Interviewer: The target is a transposase zinc-ribbon domain-containing protein from Pseudomonas. What chemical problem does its site pose?

Designer: A minibinder has to cover a broad, mostly helical surface where aromatic and aliphatic side chains lie among charged ones, burying the oily parts without stranding the charges. Every structure and binding outcome here comes from prediction, not measurement.

Interviewer: The target sequence is MAMTLLDEDSSLREALGVILLWIKGNYNYFTVEPFSTYGIDEFSHVDESLMPVEFSSFLPGDIAHLKKVIFGYEAYEVEPIARFLRDTLEALVTVEADRQCPKCQSDGMRIFVGKYNRLLAYQCNVCGYSTCSDSSKVCSGELEFVSEKRLRELNII

The starting binder, our first template, is RRSRFDFGDFDDENALSDEEVEERYEELMEELKGLDIDDPEGRFQAIVIQFALMLYTGKPMFLDDLN

Folding the sequences together gives this model.
Amino acid sequence: MAMTLLDEDSSLREALGVILLWIKGNYNYFTVEPFSTYGIDEFSHVDESLMPVEFSSFLPGDIAHLKKVIFGYEAYEVEPIARFLRDTLEALVTVEADRQCPKCQSDGMRIFVGKYNRLLAYQCNVCGYSTCSDSSKVCSGELEFVSEKRLRELNII
Amino acid sequence: RRSRFDFGDFDDENALSDEEVEERYEELMEELKGLDIDDPEGRFQAIVIQFALMLYTGKPMFLDDLN
């Protein structure tokens, strides 16, 4: 199998696929803190072919830049890397709502769905504040990523 | 509207050039080979280094292959 270096021409979906394969293949090592604290192990269940990657907040050139900044990170402290990995993965698989966060006023509300109630939920990528589409202040239960297909059915994309 | 991804503590002023990435890749490969993954700290360092290396190679790396 030919190996392809990740560069400015690599697709966002290719980069995500590599990272997800890495997580799946090393799953047992991601089930401990600090990786589990940031939910890194939960990404082992994500199928990149189903995610709205081309509609995410990532630009194609961001993958090449990601490589350069990670290689420049000299400390290699595990907790900052785990947090950065969570932020990267979440950004790649979510779509931003055209909504301002009611708590911190940032524009970074991301679209999720409630695992049990199946309602759309919005979570701020800056402060973590969450709301549900039924006007509840607190989304009870877990949030799930929303597939590209579902977002199209809802006319969000 | 679409937010730009925030690189946070990984400031782009510290981004390496292509030539620096190539040199750093070799350093990280050698460091990875020397880590003791039976030790939890060595295991964490291996995971962090693998994150960087796979972004360069486009190929996932597995800790079980290191020993």

Mutations always refer to the binder. Its loop residue Leu16 touches target Phe71 and Gly72 and makes a backbone hydrogen bond with Lys68. What happens to binding with p.Leu16Ile?

Designer: Predicted binding stays level. Isoleucine keeps all those contacts, so the position of the branch seems to matter little.

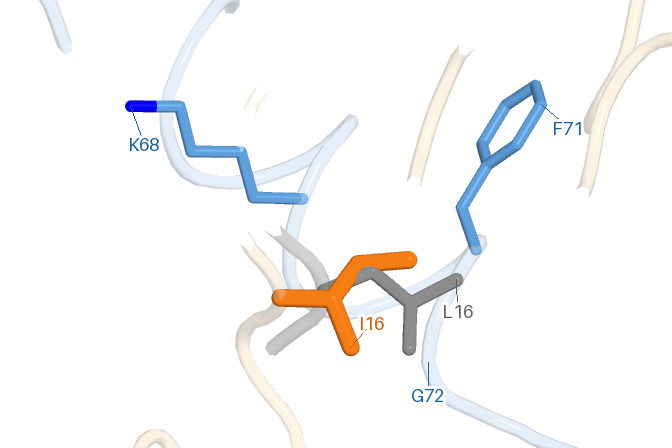
The p.Leu16Ile site with target Lys68, Phe71 and Gly72; close-ups show the old side chain gray, the new one orange and target residues blue. These views use one predicted model apiece and draw its polar contacts as dashes; the text goes by what most predictions agree on, which may be fewer bonds.

Interviewer: Ser3 hydrogen-bonds to target Glu96, Arg24 touches Phe71, and Ile47 meets Trp22, Phe30 and Phe35. What is the net effect of p.Ser3Asn, p.Arg24Leu and p.Ile47Val?

Designer: No net effect is predicted. Asn3 bonds to Glu96 through its own backbone and reaches the target's Asp107 backbone. Leu24 and Val47 keep the old partners, probably preserving the nonpolar packing.

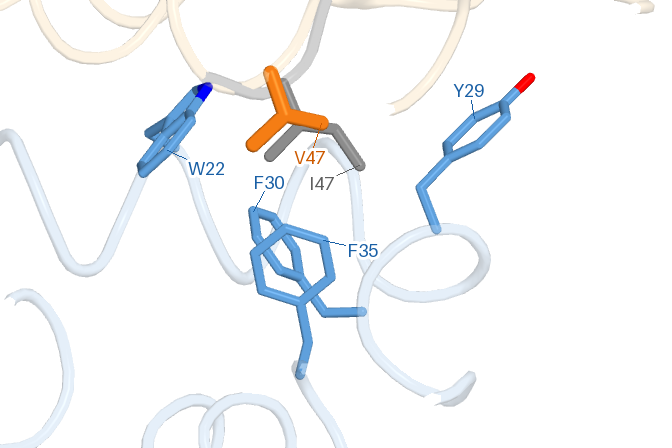
Mutation p.Ile47Val with target Trp22, Tyr29, Phe30 and Phe35.

Interviewer: Ala15 grazes target His65, Lys68 and Val69, while Met54 rests against Val18, Ile19 and Trp22. In what direction would p.Ala15Asp and p.Met54Asp, together with p.Arg24Met beside Phe71, move binding?

Designer: Sharply downward, by prediction. Met24 keeps Phe71 and Asp15 only brushes Lys68. Asp54 hydrogen-bonds to Trp22 but abandons Val18 and Ile19, and binder Leu16 loses its backbone bond. A charge in an oily patch is a plausible cause, though no mutation is isolated.

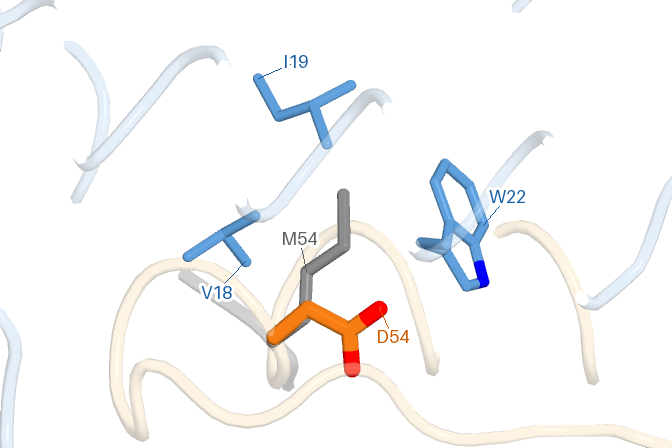
Mutation p.Met54Asp with target Val18, Ile19 and Trp22.

Interviewer: Gln45, in the binder's second helix, hardly reaches target Tyr76. Can the p.Gln45Arg mutant out-bind the template?

Designer: Yes, it is predicted to, and it becomes the template. Arg45 lies against Tyr76, plausibly because a long chain with a flat, charged tip suits an aromatic ring. Binder Val48 meanwhile loses Tyr76 and Val78.

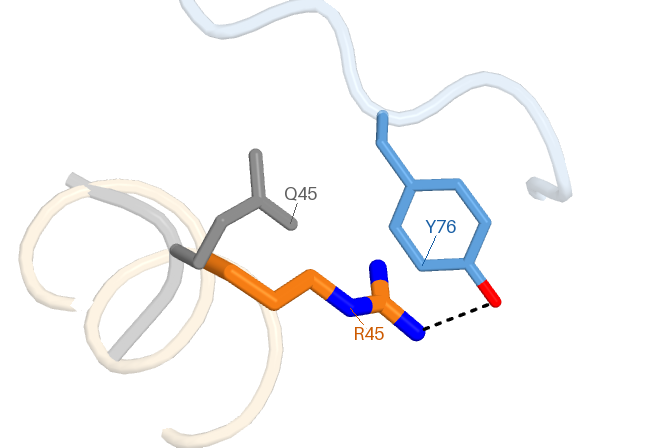
Mutation p.Gln45Arg with target Tyr76.

Interviewer: Loop residue Phe10 nestles among target Val69, Ile70, Tyr73, Pro80, Ile81 and Phe84. Does the p.Phe10Met mutant hold on more tightly?

Designer: Seemingly not; its predicted grip stays similar. Methionine gives up Ile70 and Pro80 but keeps the rest, suggesting that a flexible hydrophobic chain can replace the ring.

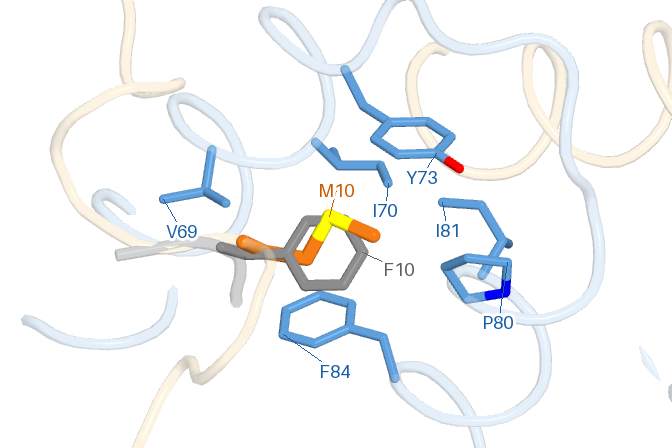
Mutation p.Phe10Met with target Val69, Ile70, Tyr73, Pro80, Ile81 and Phe84.

Interviewer: Would p.Ile47Trp, where isoleucine meets target Trp22, Phe30 and Phe35, compromise the hold?

Designer: Yes, the predicted hold weakens greatly. Tryptophan keeps those partners and adds Ile81 and Leu85, but binder Gln50 stops packing against Trp22. Since valine was tolerated in a combined mutant, I infer that the large ring crowds this pocket.

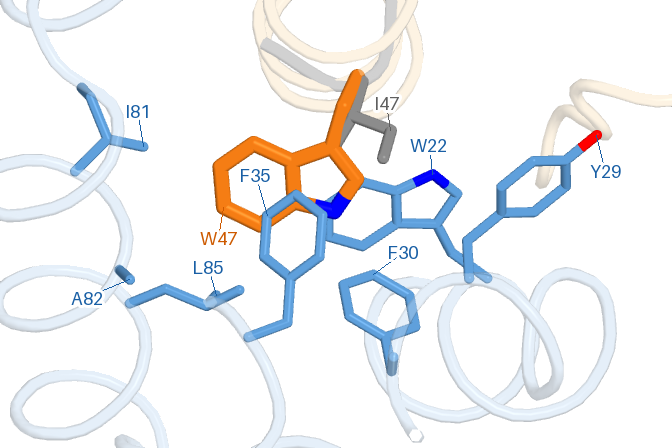
Mutation p.Ile47Trp with target Trp22, Phe30, Phe35, Ile81 and Leu85.

Interviewer: Phe44 covers target Pro34, Phe35 and Val78. What happens with p.Phe44Asn?

Designer: Binding is expected to stay level. Asparagine retains only Val78, so the ring's other contacts apparently contribute little.

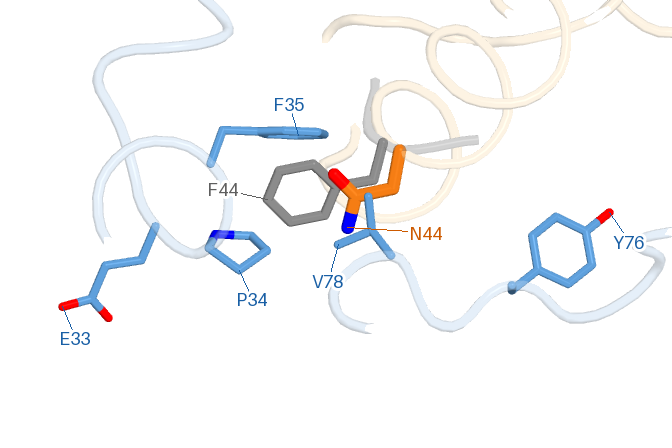
Mutation p.Phe44Asn with target Pro34, Phe35 and Val78.

Interviewer: Arg2 has no lasting target contact in this template. What is the net effect of p.Arg2Met?

Designer: None, in the prediction. Methionine merely skims target Leu59, as might be expected of a loosely held chain end.

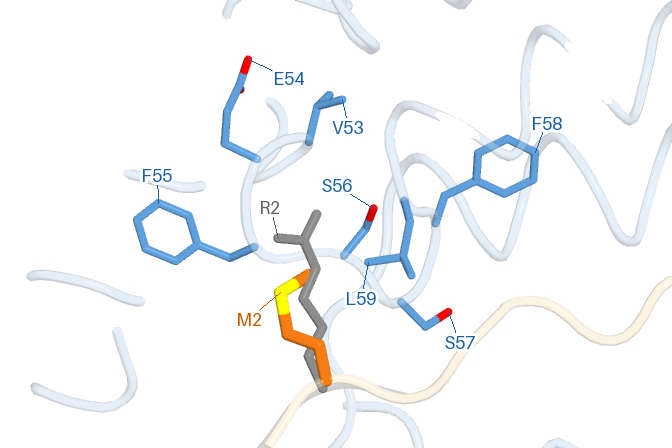
Mutation p.Arg2Met with target Ser57, Phe58 and Leu59.

Interviewer: Phe5, in the same loop, sits against target Phe58, Phe84, Asp87, Thr88 and Ala91. Which way would p.Phe5Arg move binding?

Designer: Downward, as modelled. Arginine leaves that pocket and ends up near the like charge of target Arg86. Binder Ser3 and Phe7 also lose contacts, suggesting that the ring anchors this stretch of loop.

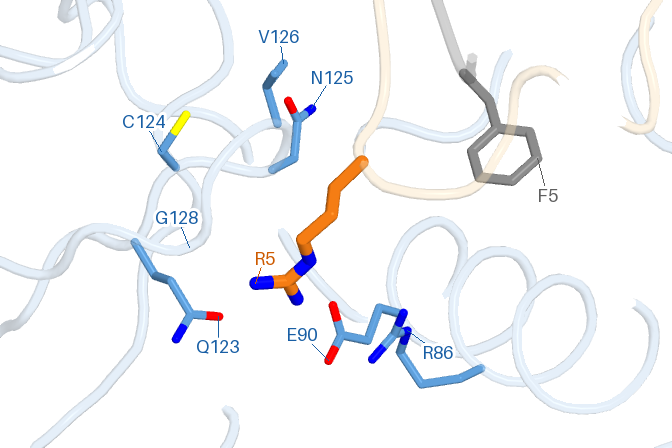
Mutation p.Phe5Arg, with the old binder laid onto the new pose, near target Arg86, Glu90 and Asn125.

Interviewer: Leu63 touches target Asn26 and Tyr29, and its backbone hydrogen-bonds to Asn26. Can p.Leu63Ala out-bind the template?

Designer: No, it is predicted to fall far short. The hydrogen bond and a Tyr29 contact survive, while packing on Asn26 goes. That modest change hardly explains so large a drop; perhaps a methyl group covers too little of Tyr29.

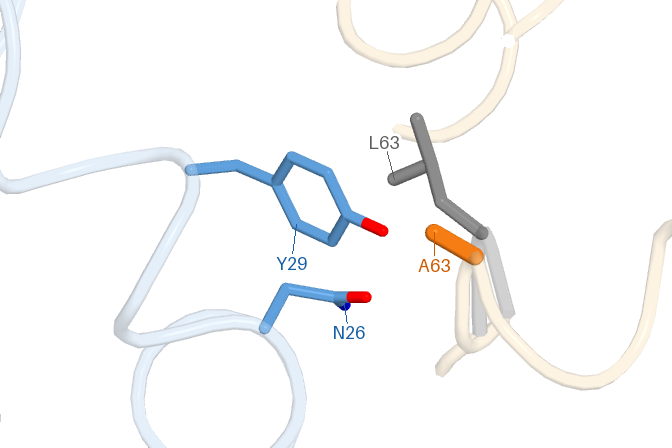
Mutation p.Leu63Ala with target Asn26 and Tyr29.

Interviewer: Tyr56 touches target Phe71, Phe62 rests on Gly25, and Leu63 again meets Asn26 and Tyr29. Does a mutant with p.Tyr56Lys, p.Phe62Tyr and p.Leu63Ile hold more tightly?

Designer: Seemingly yes, by prediction, and all three enter the template. Lys56 keeps Phe71, Tyr62 keeps Gly25, and binder Leu53 now reaches Phe71. Ile63 keeps Tyr29 and the backbone bond but, like alanine, stops packing on Asn26, so that contact looks dispensable. The contacts do not reveal which mutation helps.

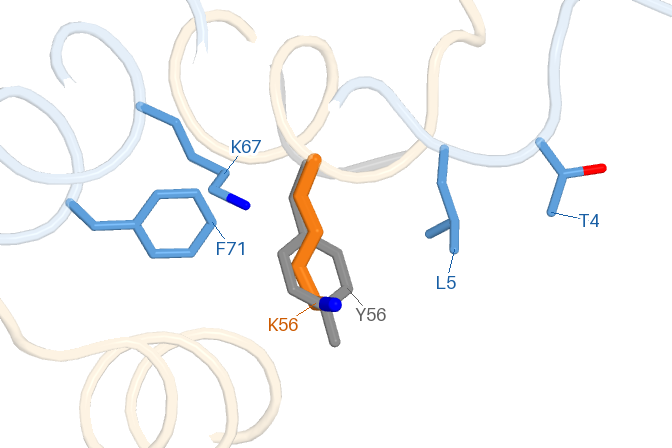
Mutation p.Tyr56Lys with target Thr4, Leu5, Lys67 and Phe71.

Interviewer: Met54 contacts target Val18, Ile19 and Trp22, Gly58 grazes Met3, Thr4, Leu6 and Val18, and Tyr62 lies on Gly25. Would p.Met54Gly, p.Gly58Leu and p.Tyr62Thr compromise the hold?

Designer: Yes, severely, according to the prediction. Leu58 packs against Val18 and Thr62 keeps Gly25, but Gly54 scarcely reaches Val18, and binder Gln50 loses its hydrogen bond to Trp22. As with aspartate, removing methionine may uncover the oily patch, though the accompanying mutations could also be responsible.

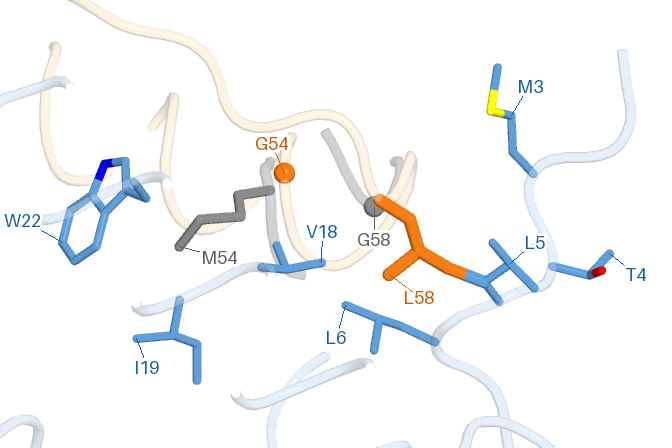
Mutations p.Gly58Leu and p.Met54Gly with target Met3, Leu6, Val18, Ile19 and Trp22.

Interviewer: Ala52, in the second helix, touches target Phe71. What happens with p.Ala52Leu?

Designer: Predicted binding deteriorates. Leucine adds Ile70 and Tyr76, yet binder Tyr25 loses Phe71, and Phe10 loses Val69 and Pro80. The extra bulk probably nudges its neighbours out of place.

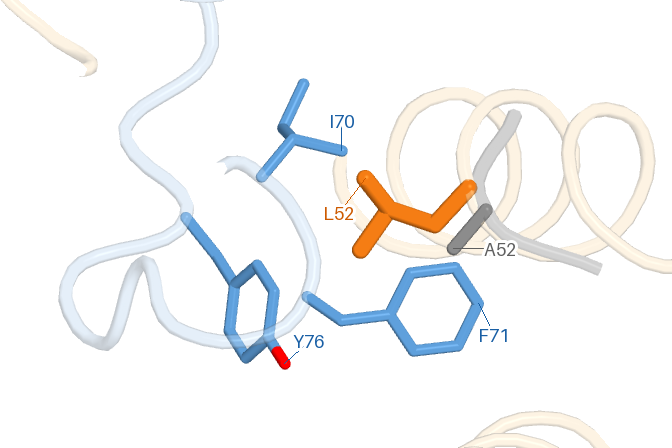
Mutation p.Ala52Leu with target Ile70, Phe71 and Tyr76.

Interviewer: Phe10 contacts target Val69, Tyr73, Pro80, Ile81 and Phe84, Ala15 touches Lys68, and Ile47 meets Trp22, Phe30 and Phe35. What is the net effect of p.Phe10Tyr, p.Ala15Leu and p.Ile47Lys?

Designer: A large predicted loss. Tyr10 hydrogen-bonds to Arg83 and Asp87 but keeps only Phe84 of its old partners. Leu15 stays on Lys68. Lys47 bonds to the Tyr29 backbone while carrying a charge among aromatic rings. Polar groups at either hydrophobic site could be costly, but the effects cannot be separated.

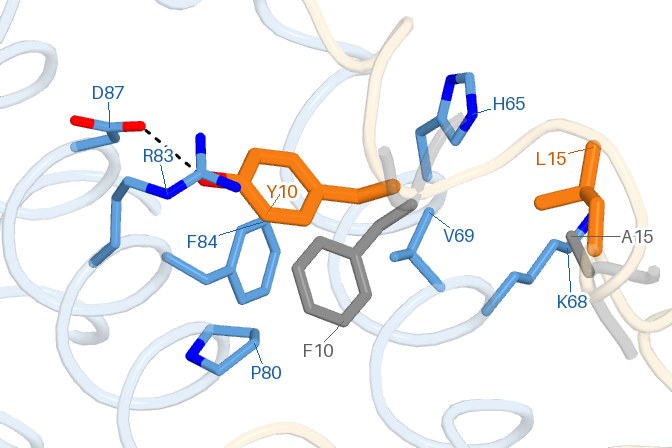
Mutations p.Phe10Tyr and p.Ala15Leu with target Lys68, Val69, Arg83, Phe84 and Asp87.

Interviewer: Leu16 still touches target Phe71 and Gly72 and bonds to Lys68. In what direction would p.Leu16Phe move binding?

Designer: The prediction stays put. Phenylalanine keeps the same contacts, as isoleucine did. The hydrogen bond runs between backbones, which may explain the tolerance.

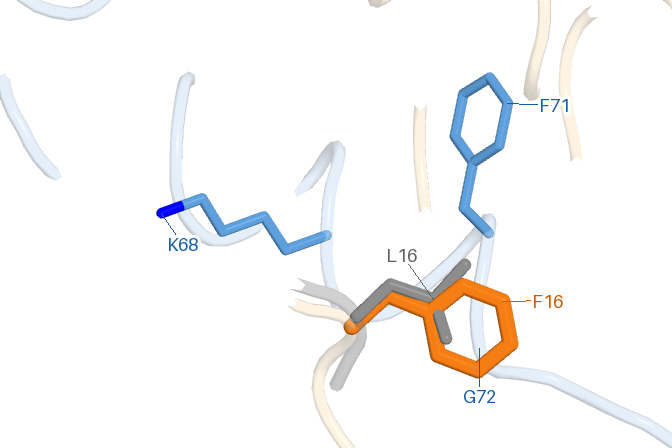
Mutation p.Leu16Phe with target Lys68, Phe71 and Gly72.

Interviewer: Can p.Phe44Tyr, where the ring covers target Pro34, Phe35 and Val78, out-bind the template?

Designer: No, they tie in the prediction. Tyrosine keeps that packing and adds a hydrogen bond to the Glu33 backbone, which may only repay the cost of shedding water. Like asparagine, it suggests a permissive position.

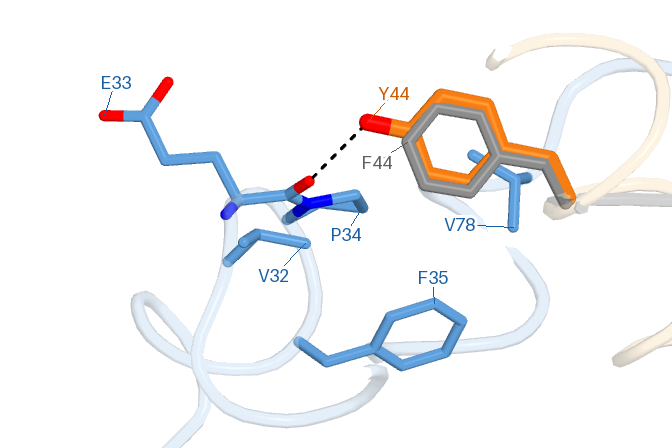
Mutation p.Phe44Tyr with target Glu33, Pro34, Phe35 and Val78.

Interviewer: Val21 touches target Lys68 and Phe71, Tyr62 rests on Gly25, and Ile63 meets Tyr29 and bonds to Asn26. Does a mutant with p.Val21Ile, p.Tyr62Trp and p.Ile63Val hold more tightly?

Designer: Seemingly not; the modelled grip is similar. Ile21 adds Lys67, Trp62 adds Leu21 and Trp22, and Val63 keeps both partners. Binder Asp18 loses its salt bridge to Lys68, so gains and losses may cancel.

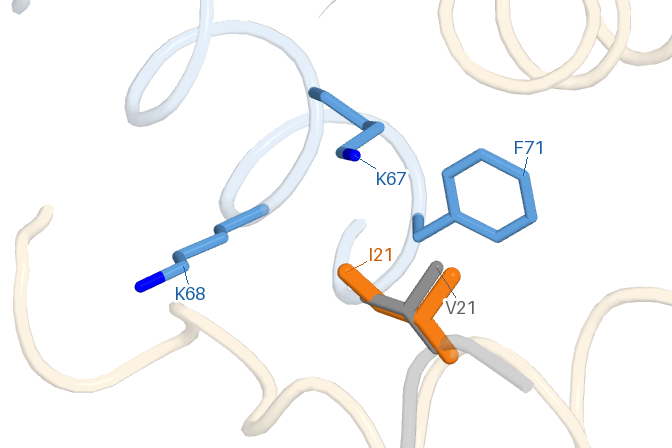
Mutation p.Val21Ile with target Lys67, Lys68 and Phe71.

Interviewer: Which design comes out best overall?

Designer: The template carrying p.Gln45Arg, p.Tyr56Lys, p.Phe62Tyr and p.Leu63Ile. It is predicted to bind better than the start, with a confidently modelled interface. Its sequence is RRSRFDFGDFDDENALSDEEVEERYEELMEELKGLDIDDPEGRFRAIVIQFALMLKTGKPMYIDDLN

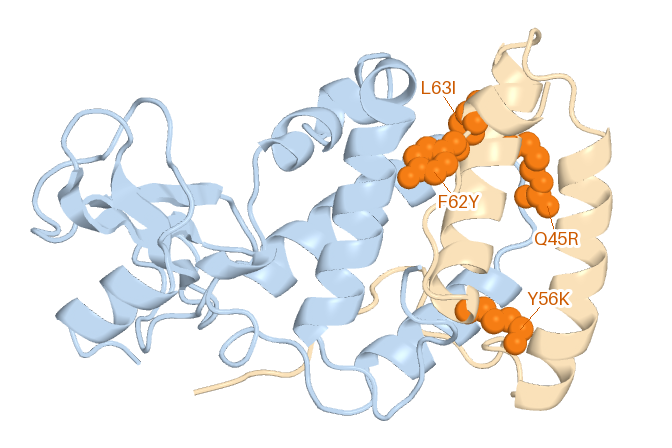
The whole final complex, with the target pale blue, the binder pale orange and side chains that differ from the start as orange spheres.

Interviewer: What does this target want from a binder?

Designer: The predictions favor a closely fitted hydrophobic face on the second helix, flanked by anchoring loops. In that helix, they favor a medium aliphatic residue at binder position 47, a small one at 52, and arginine at 45 against target Tyr76. Met54 looks worth keeping, although it was only changed in combinations. Binder Phe51 and Leu55 also sit in the interface but were never varied.

In the loops, the predictions favor phenylalanine at binder position 5, phenylalanine or methionine at 10, and a branched aliphatic residue at 63 beside target Tyr29. Binder positions 2, 16 and 44 accept the substitutions tried.

They disfavor extra bulk at 47 and 52, alanine at 63, arginine at 5 and, less certainly, charges at 47 and 54. Added contacts or hydrogen bonds do not by themselves improve predicted binding; the side chain has to fit without disturbing its neighbours.